# Designing a minibinder against holo-[acyl-carrier-protein] synthase

The target is holo-[acyl-carrier-protein] synthase from Actinomycetes.

Target sequence: MLGVGLDLVSLSGMAEQLATPGSKFLDRVLTRREHRVVHHRSPGSGSSCVCAQDPAAVERIGALWAVKEAVVKAWSAAIFGKPPPLGEEELVWTEIEVVHDHWERPAIELHGHVGEAFRRTLLVPGRHAWHVSTSRDHDFAMATVILSGT

Starting binder sequence: SDEAFKNLSDKATARMLADFYRLFEAMPPGSRIQKQFARQALKILSRVRKFVKDPELRRAIDSLMAEFRSRIQ

A model of the two together, with the target as the first chain:
Amino acid sequence: MLGVGLDLVSLSGMAEQLATPGSKFLDRVLTRREHRVVHHRSPGSGSSCVCAQDPAAVERIGALWAVKEAVVKAWSAAIFGKPPPLGEEELVWTEIEVVHDHWERPAIELHGHVGEAFRRTLLVPGRHAWHVSTSRDHDFAMATVILSGT
Amino acid sequence: SDEAFKNLSDKATARMLADFYRLFEAMPPGSRIQKQFARQALKILSRVRKFVKDPELRRAIDSLMAEFRSRIQ
Repeated sequence: MLGVGLDLVSLSGMAEQLATPGSKFLDRVLTRREHRVVHHRSPGSGSSCVCAQDPAAVERIGALWAVKEAVVKAWSAAIFGKPPPLGEEELVWTEIEVVHDHWERPAIELHGHVGEAFRRTLLVPGRHAWHVSTSRDHDFAMATVILSGT
Repeated sequence: SDEAFKNLSDKATARMLADFYRLFEAMPPGSRIQKQFARQALKILSRVRKFVKDPELRRAIDSLMAEFRSRIQ
């Protein structure tokens, strides 16, 4: 195992963030594909105020956010002792995409500059894999992400 | 921010503690991966603890944090 990331997201805290006037959180964090998953039955998916009023949307957004944070933490742990490959303004959250199969199992896709930086920092021979586990209660979403290599 | 956890219920906090302990115990004892987990869990627990008022739950948090601190040394 190369690294582990753990993150916990308060769902009431997420709802407050989304309800904040002028919030750009959804635009900075969610891909178009993730927007469709979060807003499956709610046309008008661009409004964070609408999402804040929908508990199911808040849970899905909270879980996605917890996973993305945990991915960065697992990656950071795996490269311990090396300088960060990206500065804060270089980390683009939409380049970390959480996708699901037909059975709702989560997986990670890395795109763009994040994907390039990840591959550059893990030039160790062999393949790598992301292992994603989420759990939630009505009050929180939690993600555990393991980065492994062969 | 810390304020994000102000409305976390005692029941949810107790489930979180149980999950953290279970996941920690599932990792190889004394391994680098187990220490990485403990360090990250400590940061989360310290943030959540600020808003917990129930004395028994505060003691449970403190006990788990003490165990994790001992394992990362």

All structures and binding effects described here are computed, and none has been measured.

## 1. Mutant A4G

A4G is predicted to strengthen binding greatly. Position 4, in the binder's first helix, makes a backbone hydrogen bond to target S10 both before and after the replacement, so the contacts do not explain the gain. Removing the methyl group may let the backbone settle more comfortably against the target. This mutant becomes the parent sequence, the best design so far and the basis for further replacements.

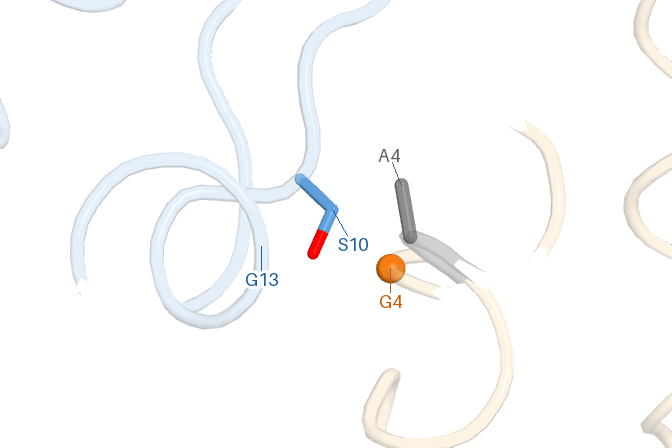
A4G near target S10 and G13, with the old side chain in gray, the new one in orange and the target's residues in blue. The close-ups each come from a single predicted structure, whose polar contacts are dashed; a bond that most other predictions lack is treated as absent in the text.

## 2. Mutant S9A+F20L

Together, S9A+F20L are expected to hurt badly, and the mutant has no reliable modelled pose. In the parent sequence, binder loop residue S9 hydrogen-bonds to target D139 through both backbone and side chain, while F20 in the second helix rests on target L6 and M142. Alanine lacks the hydroxyl and leucine offers less hydrophobic surface. Either loss could matter, and neither replacement is kept.

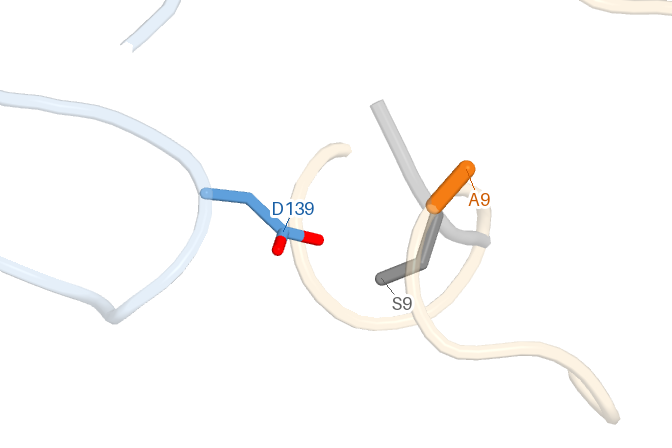
S9A near target D139, with the mutant laid onto the parent's pose.

## 3. Mutant I33L

I33L is predicted to diminish binding sharply. At this position in the binder's third helix, leucine touches target M1, G3 and V4 just as isoleucine does. Binder R15 loses its close packing against target D137, but the contacts otherwise explain little. The start of the target's first strand may fit isoleucine's particular shape, so I33 stays.

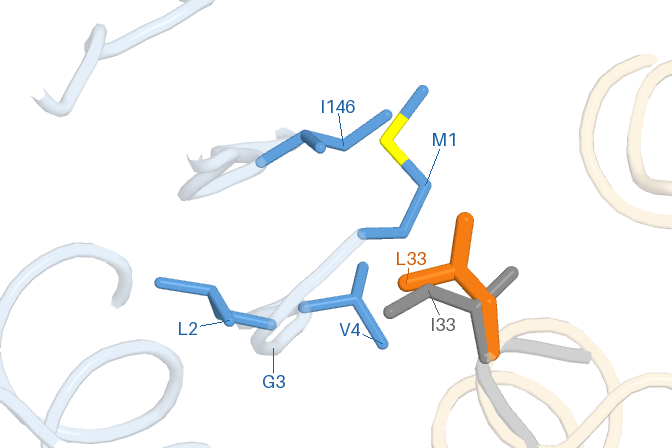
I33L beside target M1, L2, G3, V4 and I146.

## 4. Mutant Q40M

Q40M is predicted to be very harmful, leaving the binder's placement uncertain. Q40, in the binder's third helix, hydrogen-bonds to the backbone of target V4 and L6 and lies against target G5 and K73. Methionine is similar in size but has no amide, which suggests that this strand needs a hydrogen-bonding partner and that filling the space is not enough. The parent sequence is unchanged.

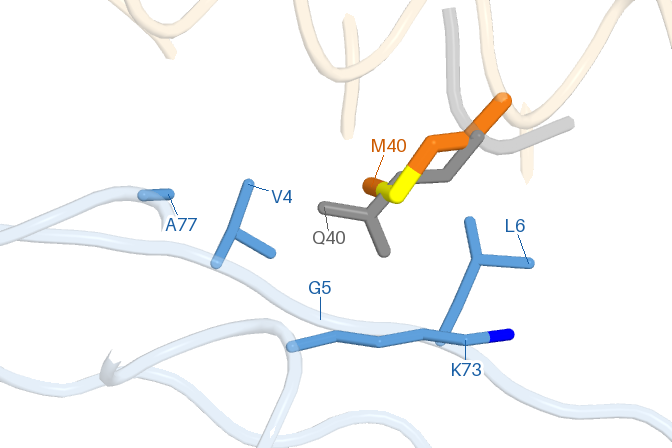
Q40M beside target V4, G5, L6, K73 and A77.

## 5. Mutant I33Y+Q40F

The pair I33Y+Q40F is predicted to weaken binding severely, and no dependable pose emerges. Tyrosine puts a large ring where binder I33 meets target M1, G3 and V4. Phenylalanine removes the amide that binder Q40 offers to the backbone of target V4 and L6. Crowding and lost hydrogen bonds are both plausible causes, and the pair is discarded.

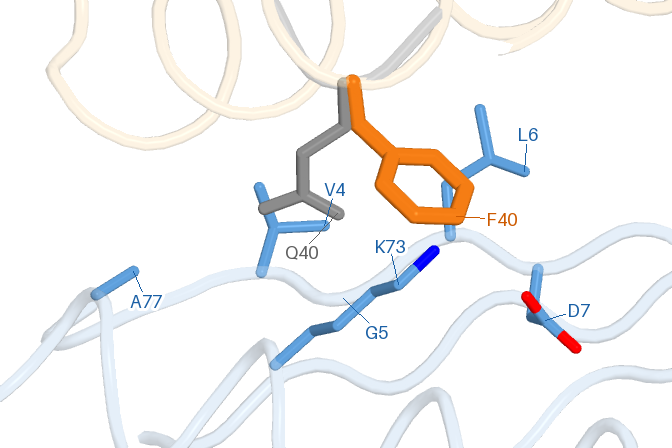
Q40F near target V4, G5, L6 and K73, with the mutant laid onto the parent's pose.

## 6. Mutant F37L+I44L

F37L+I44L is predicted to be harmless, leaving binding about the same. In the binder's third helix, L37 takes over the contacts with target V4 and L6, and L44 those with target L6, D7 and L8. Elsewhere, binder L8 gains target F140, while binder R15 no longer nestles against target D137. This stretch of strand seems to accept some variation in hydrophobic shape, although the replacements could be offsetting each other. Lacking a clear gain, they are not carried forward.

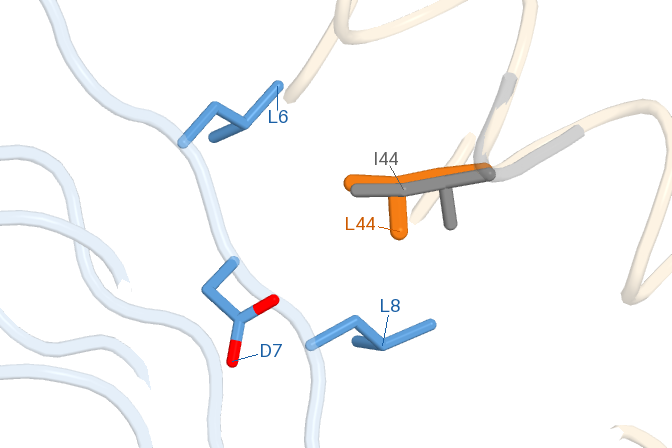
I44L beside target L6, D7 and L8.

## 7. Mutant A12Q+I33V

A12Q+I33V is expected to hurt considerably, and the complex cannot be modelled with confidence. A12, in the binder's second helix, sits against target D139 and F140, where glutamine may be too long. Valine shortens the side chain with which binder I33 covers target M1, G3 and V4. The two effects cannot be separated, and the parent sequence stands.

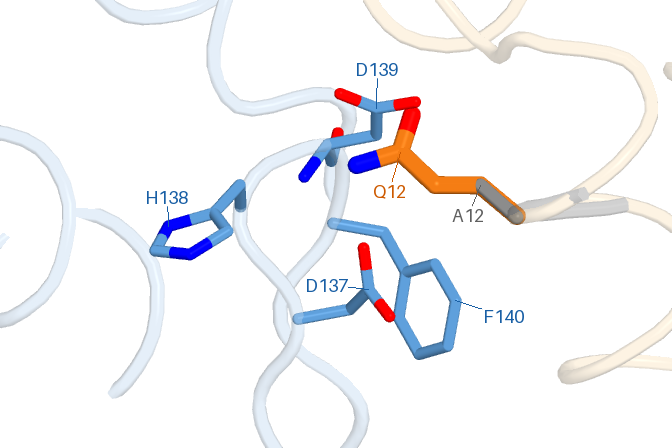
A12Q near target D137, H138, D139 and F140, with the mutant laid onto the parent's pose.

## 8. Mutant Q36W

Q36W is predicted to be highly harmful, with no trustworthy binding arrangement. Binder Q36, one helical turn from Q40, hydrogen-bonds to the backbone of target V4 and fits against target V4 and A77. A rigid indole probably cannot reproduce that bond in the space between strand and helix. Glutamine is retained.

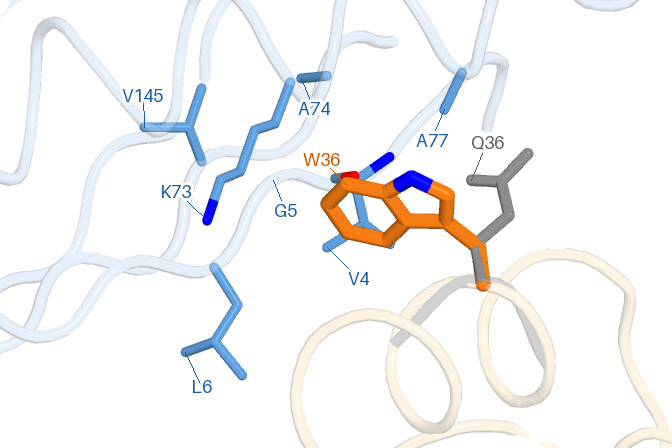
Q36W near target V4, G5, K73 and A77, with the mutant laid onto the parent's pose.

## 9. Mutant M16Q+I44V

With M16Q+I44V, binding is predicted to weaken greatly, and the pose is left in doubt. M16 in the binder's second helix touches target L8 and F140, while binder I44 meets target L6, D7 and L8. Making one residue polar and the other shorter probably erodes the hydrophobic cover around target L8, though the share of each is unknown. Both replacements are dropped.

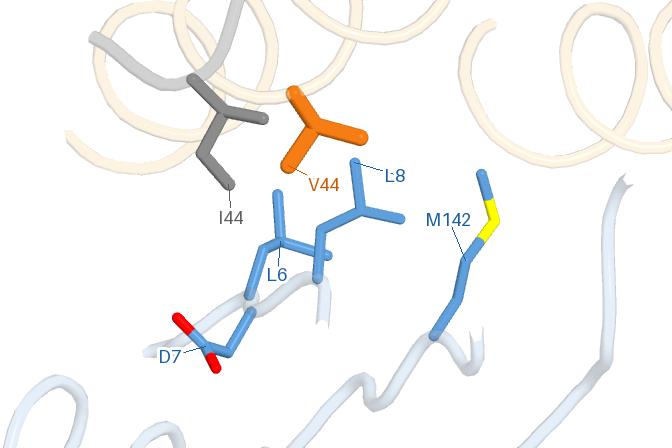
I44V beside target L6, D7, L8 and M142.

## 10. Mutant E3D+G4P

E3D+G4P is predicted to diminish binding substantially. Binder position 3 has no persistent target contact with either acid, and P4 keeps the backbone hydrogen bond to target S10. Farther away, binder I33 trades target M1 for L2, and binder I44 loses target D7. Proline's bulk and rigidity may disturb the first helix where glycine suits it, but E3D could also contribute. The parent sequence keeps E3 and G4.

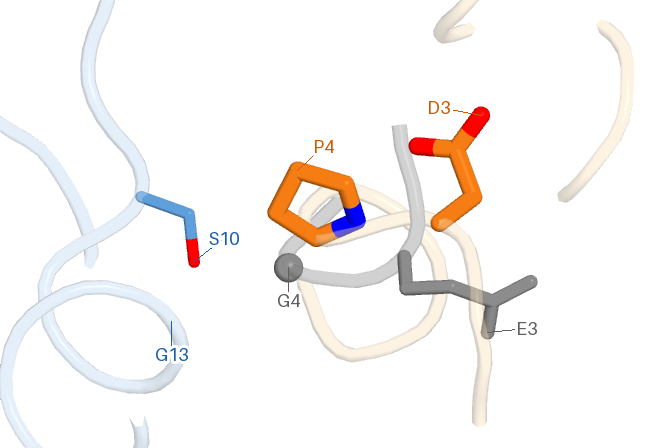
E3D+G4P with target S10 and G13.

## 11. Mutant Q40D

Q40D is expected to hurt a great deal, and the model finds no convincing pose. Aspartate might seem a good partner for nearby target K73, but it is shorter than glutamine and cannot donate a hydrogen bond when charged. As with methionine, the likely problem is losing the amide that pairs with the backbone of target V4 and L6. Binder Q40 stays.

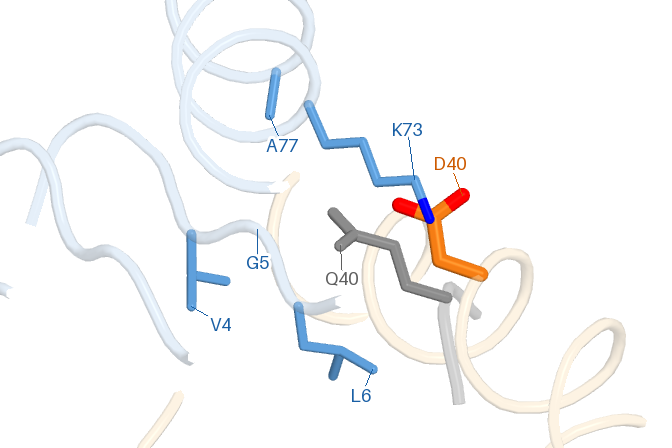
Q40D beside target V4, G5, L6, K73 and A77.

## 12. Mutant F5Y+I44D

F5Y+I44D is predicted to weaken binding by a wide margin. In the binder's first helix, position 5 gives up target L8 and hydrogen-bonds to target D7 and K73. Binder D44 forms a salt bridge with target K73 in place of isoleucine's contacts with target L6, D7 and L8.

The pose shifts. Binder N7, R15 and L23 gain contacts with target S10, F140 and L6, respectively, but binder G4 loses its bond to target S10, and binder L8 and A12 leave target D139. The new polar bonds apparently fail to repay the lost packing, and the mutant is set aside.

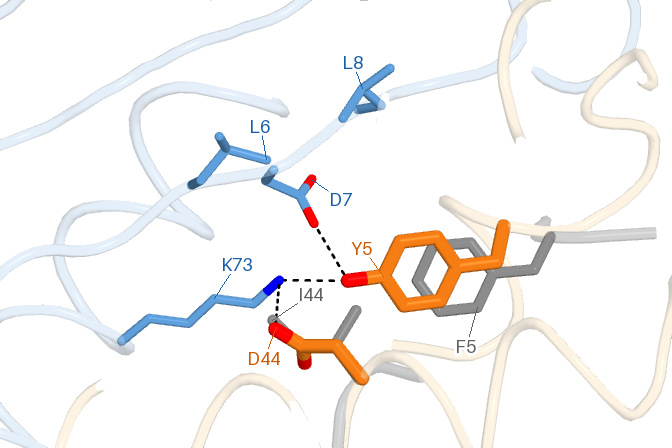
F5Y+I44D near target L6, D7, L8 and K73, with the parent binder laid onto the new pose.

## 13. Mutant F5V+L8I

F5V+L8I is predicted to be harmful. Binder V5 still touches target L8, while position 8 in the binder's loop moves from target D139 to F140. As the pose shifts, binder M27, R32 and Q40 gain contacts with target M1, F80 and L6, respectively. However, binder S9 loses its side-chain hydrogen bond to target D139, binder A12 leaves that residue, and binder R15 loses packing against target D137. A looser hold around the D139 loop may explain the decline, and neither replacement is adopted.

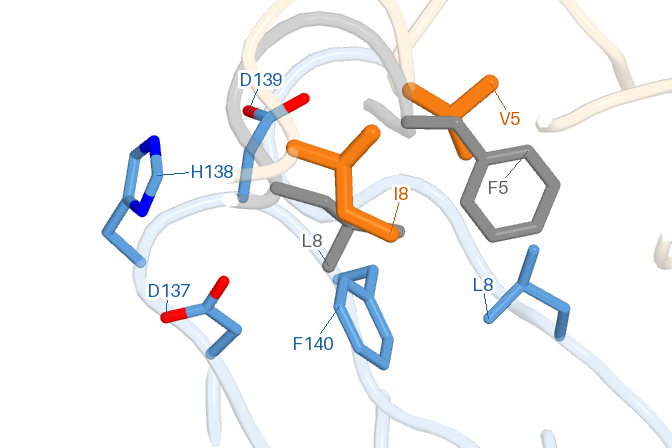
F5V+L8I near target L8, D137, D139 and F140, with the parent binder laid onto the new pose.

## 14. Mutant N7M

N7M is predicted to diminish binding markedly, and the binder can no longer be placed reliably. In the parent sequence, N7 of the binder's first helix hydrogen-bonds to S12 and E16 on a target helix. Methionine cannot replace those bonds and is probably a poor match for so polar a surface. Asparagine remains.

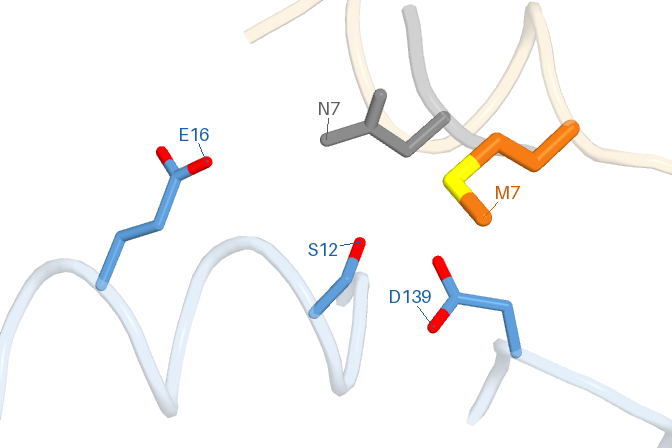
N7M beside target S12, E16 and D139.

## 15. Mutant R15K+L23I

R15K+L23I is predicted to boost binding greatly. Both positions lie in the binder's second helix. R15 forms a salt bridge with target D137, whereas K15 rests against target F140. L23 contacts target M142, whereas I23 only grazes target M142 and T144. Binder L8 also gains target F140. Better packing around that ring may help, but the contacts do not readily account for so large a gain, and neither replacement can be credited alone. This mutant becomes the parent sequence.

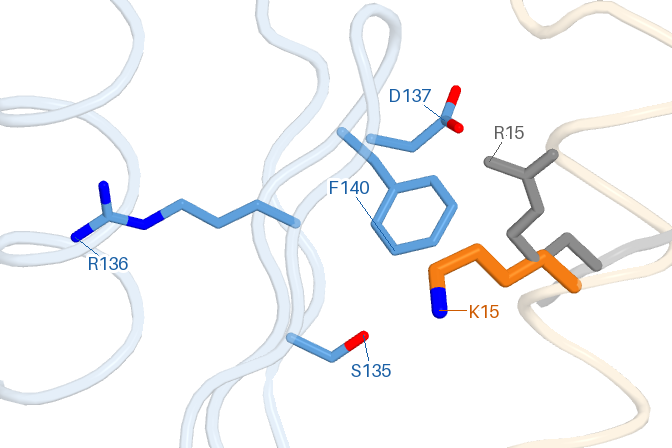
R15K beside target S135, R136, D137 and F140.

## 16. Mutant F20M

F20M is predicted to be helpful. Methionine keeps the contact with target M142 but gives up the one that phenylalanine makes with target L6. Binder D19 moves from target M142 to S135, binder Q36 gains packing against target V4, and binder L8 loses target F140. A flexible hydrophobic chain may let the second helix settle better on the sheet. The replacement is carried forward.

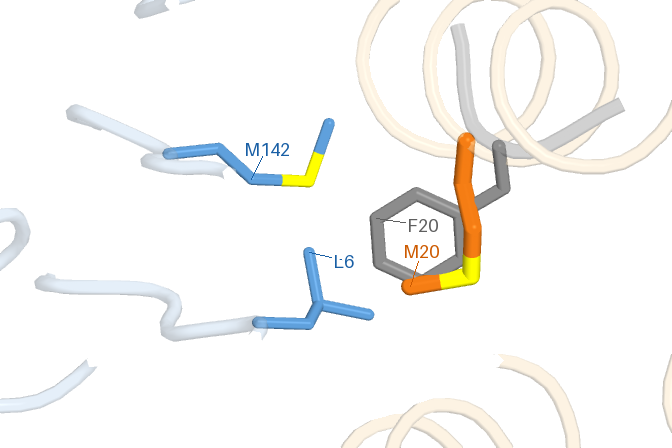
F20M beside target L6 and M142.

## The resulting design

The best design overall is A4G+R15K+F20M+L23I. It is predicted to bind far better than the starting binder, and its interface is modelled with confidence.

Final binder sequence: SDEGFKNLSDKATAKMLADMYRIFEAMPPGSRIQKQFARQALKILSRVRKFVKDPELRRAIDSLMAEFRSRIQ

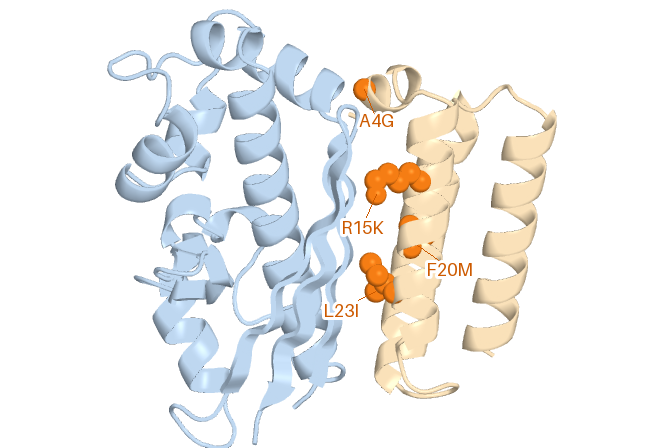
The final complex, with the target in pale blue, the binder in pale orange and side chains that differ from the start as orange spheres.

## What the target wants from a binder

The predictions favor a binder that combines hydrogen bonds to the target's first strand with hydrophobic cover of its sheet. Binder Q36 and Q40 supply amides to the backbone of target V4 and L6, and every mutant that replaces either fares much worse. Around them, binder I33, F37 and I44 cover the strand. Position 33 appears to need isoleucine's shape, whereas 37 and 44 tolerate leucine together.

At the other end of the site, the models favor glycine at binder position 4 beside target S10, and asparagine at 7 facing target S12. Binder L8, S9 and the small A12 hold target D139, while binder F5 and M16 cover target L8, although the evidence for these five positions comes from paired replacements. Along the second helix, the favored residues are a flexible methionine at 20 against target M142 and the pairing of K15 with I23, which lie against target D137 and T144 in the final model.

The predictions argue against bulky rings at binder positions 36 and 40, hydrophobic substitutes for the hydrogen-bonding amides, and changes that pull the binder away from target D139. They also caution against trading hydrophobic cover of target L6 and L8 for polar bonds, since an added salt bridge does not ensure stronger predicted binding.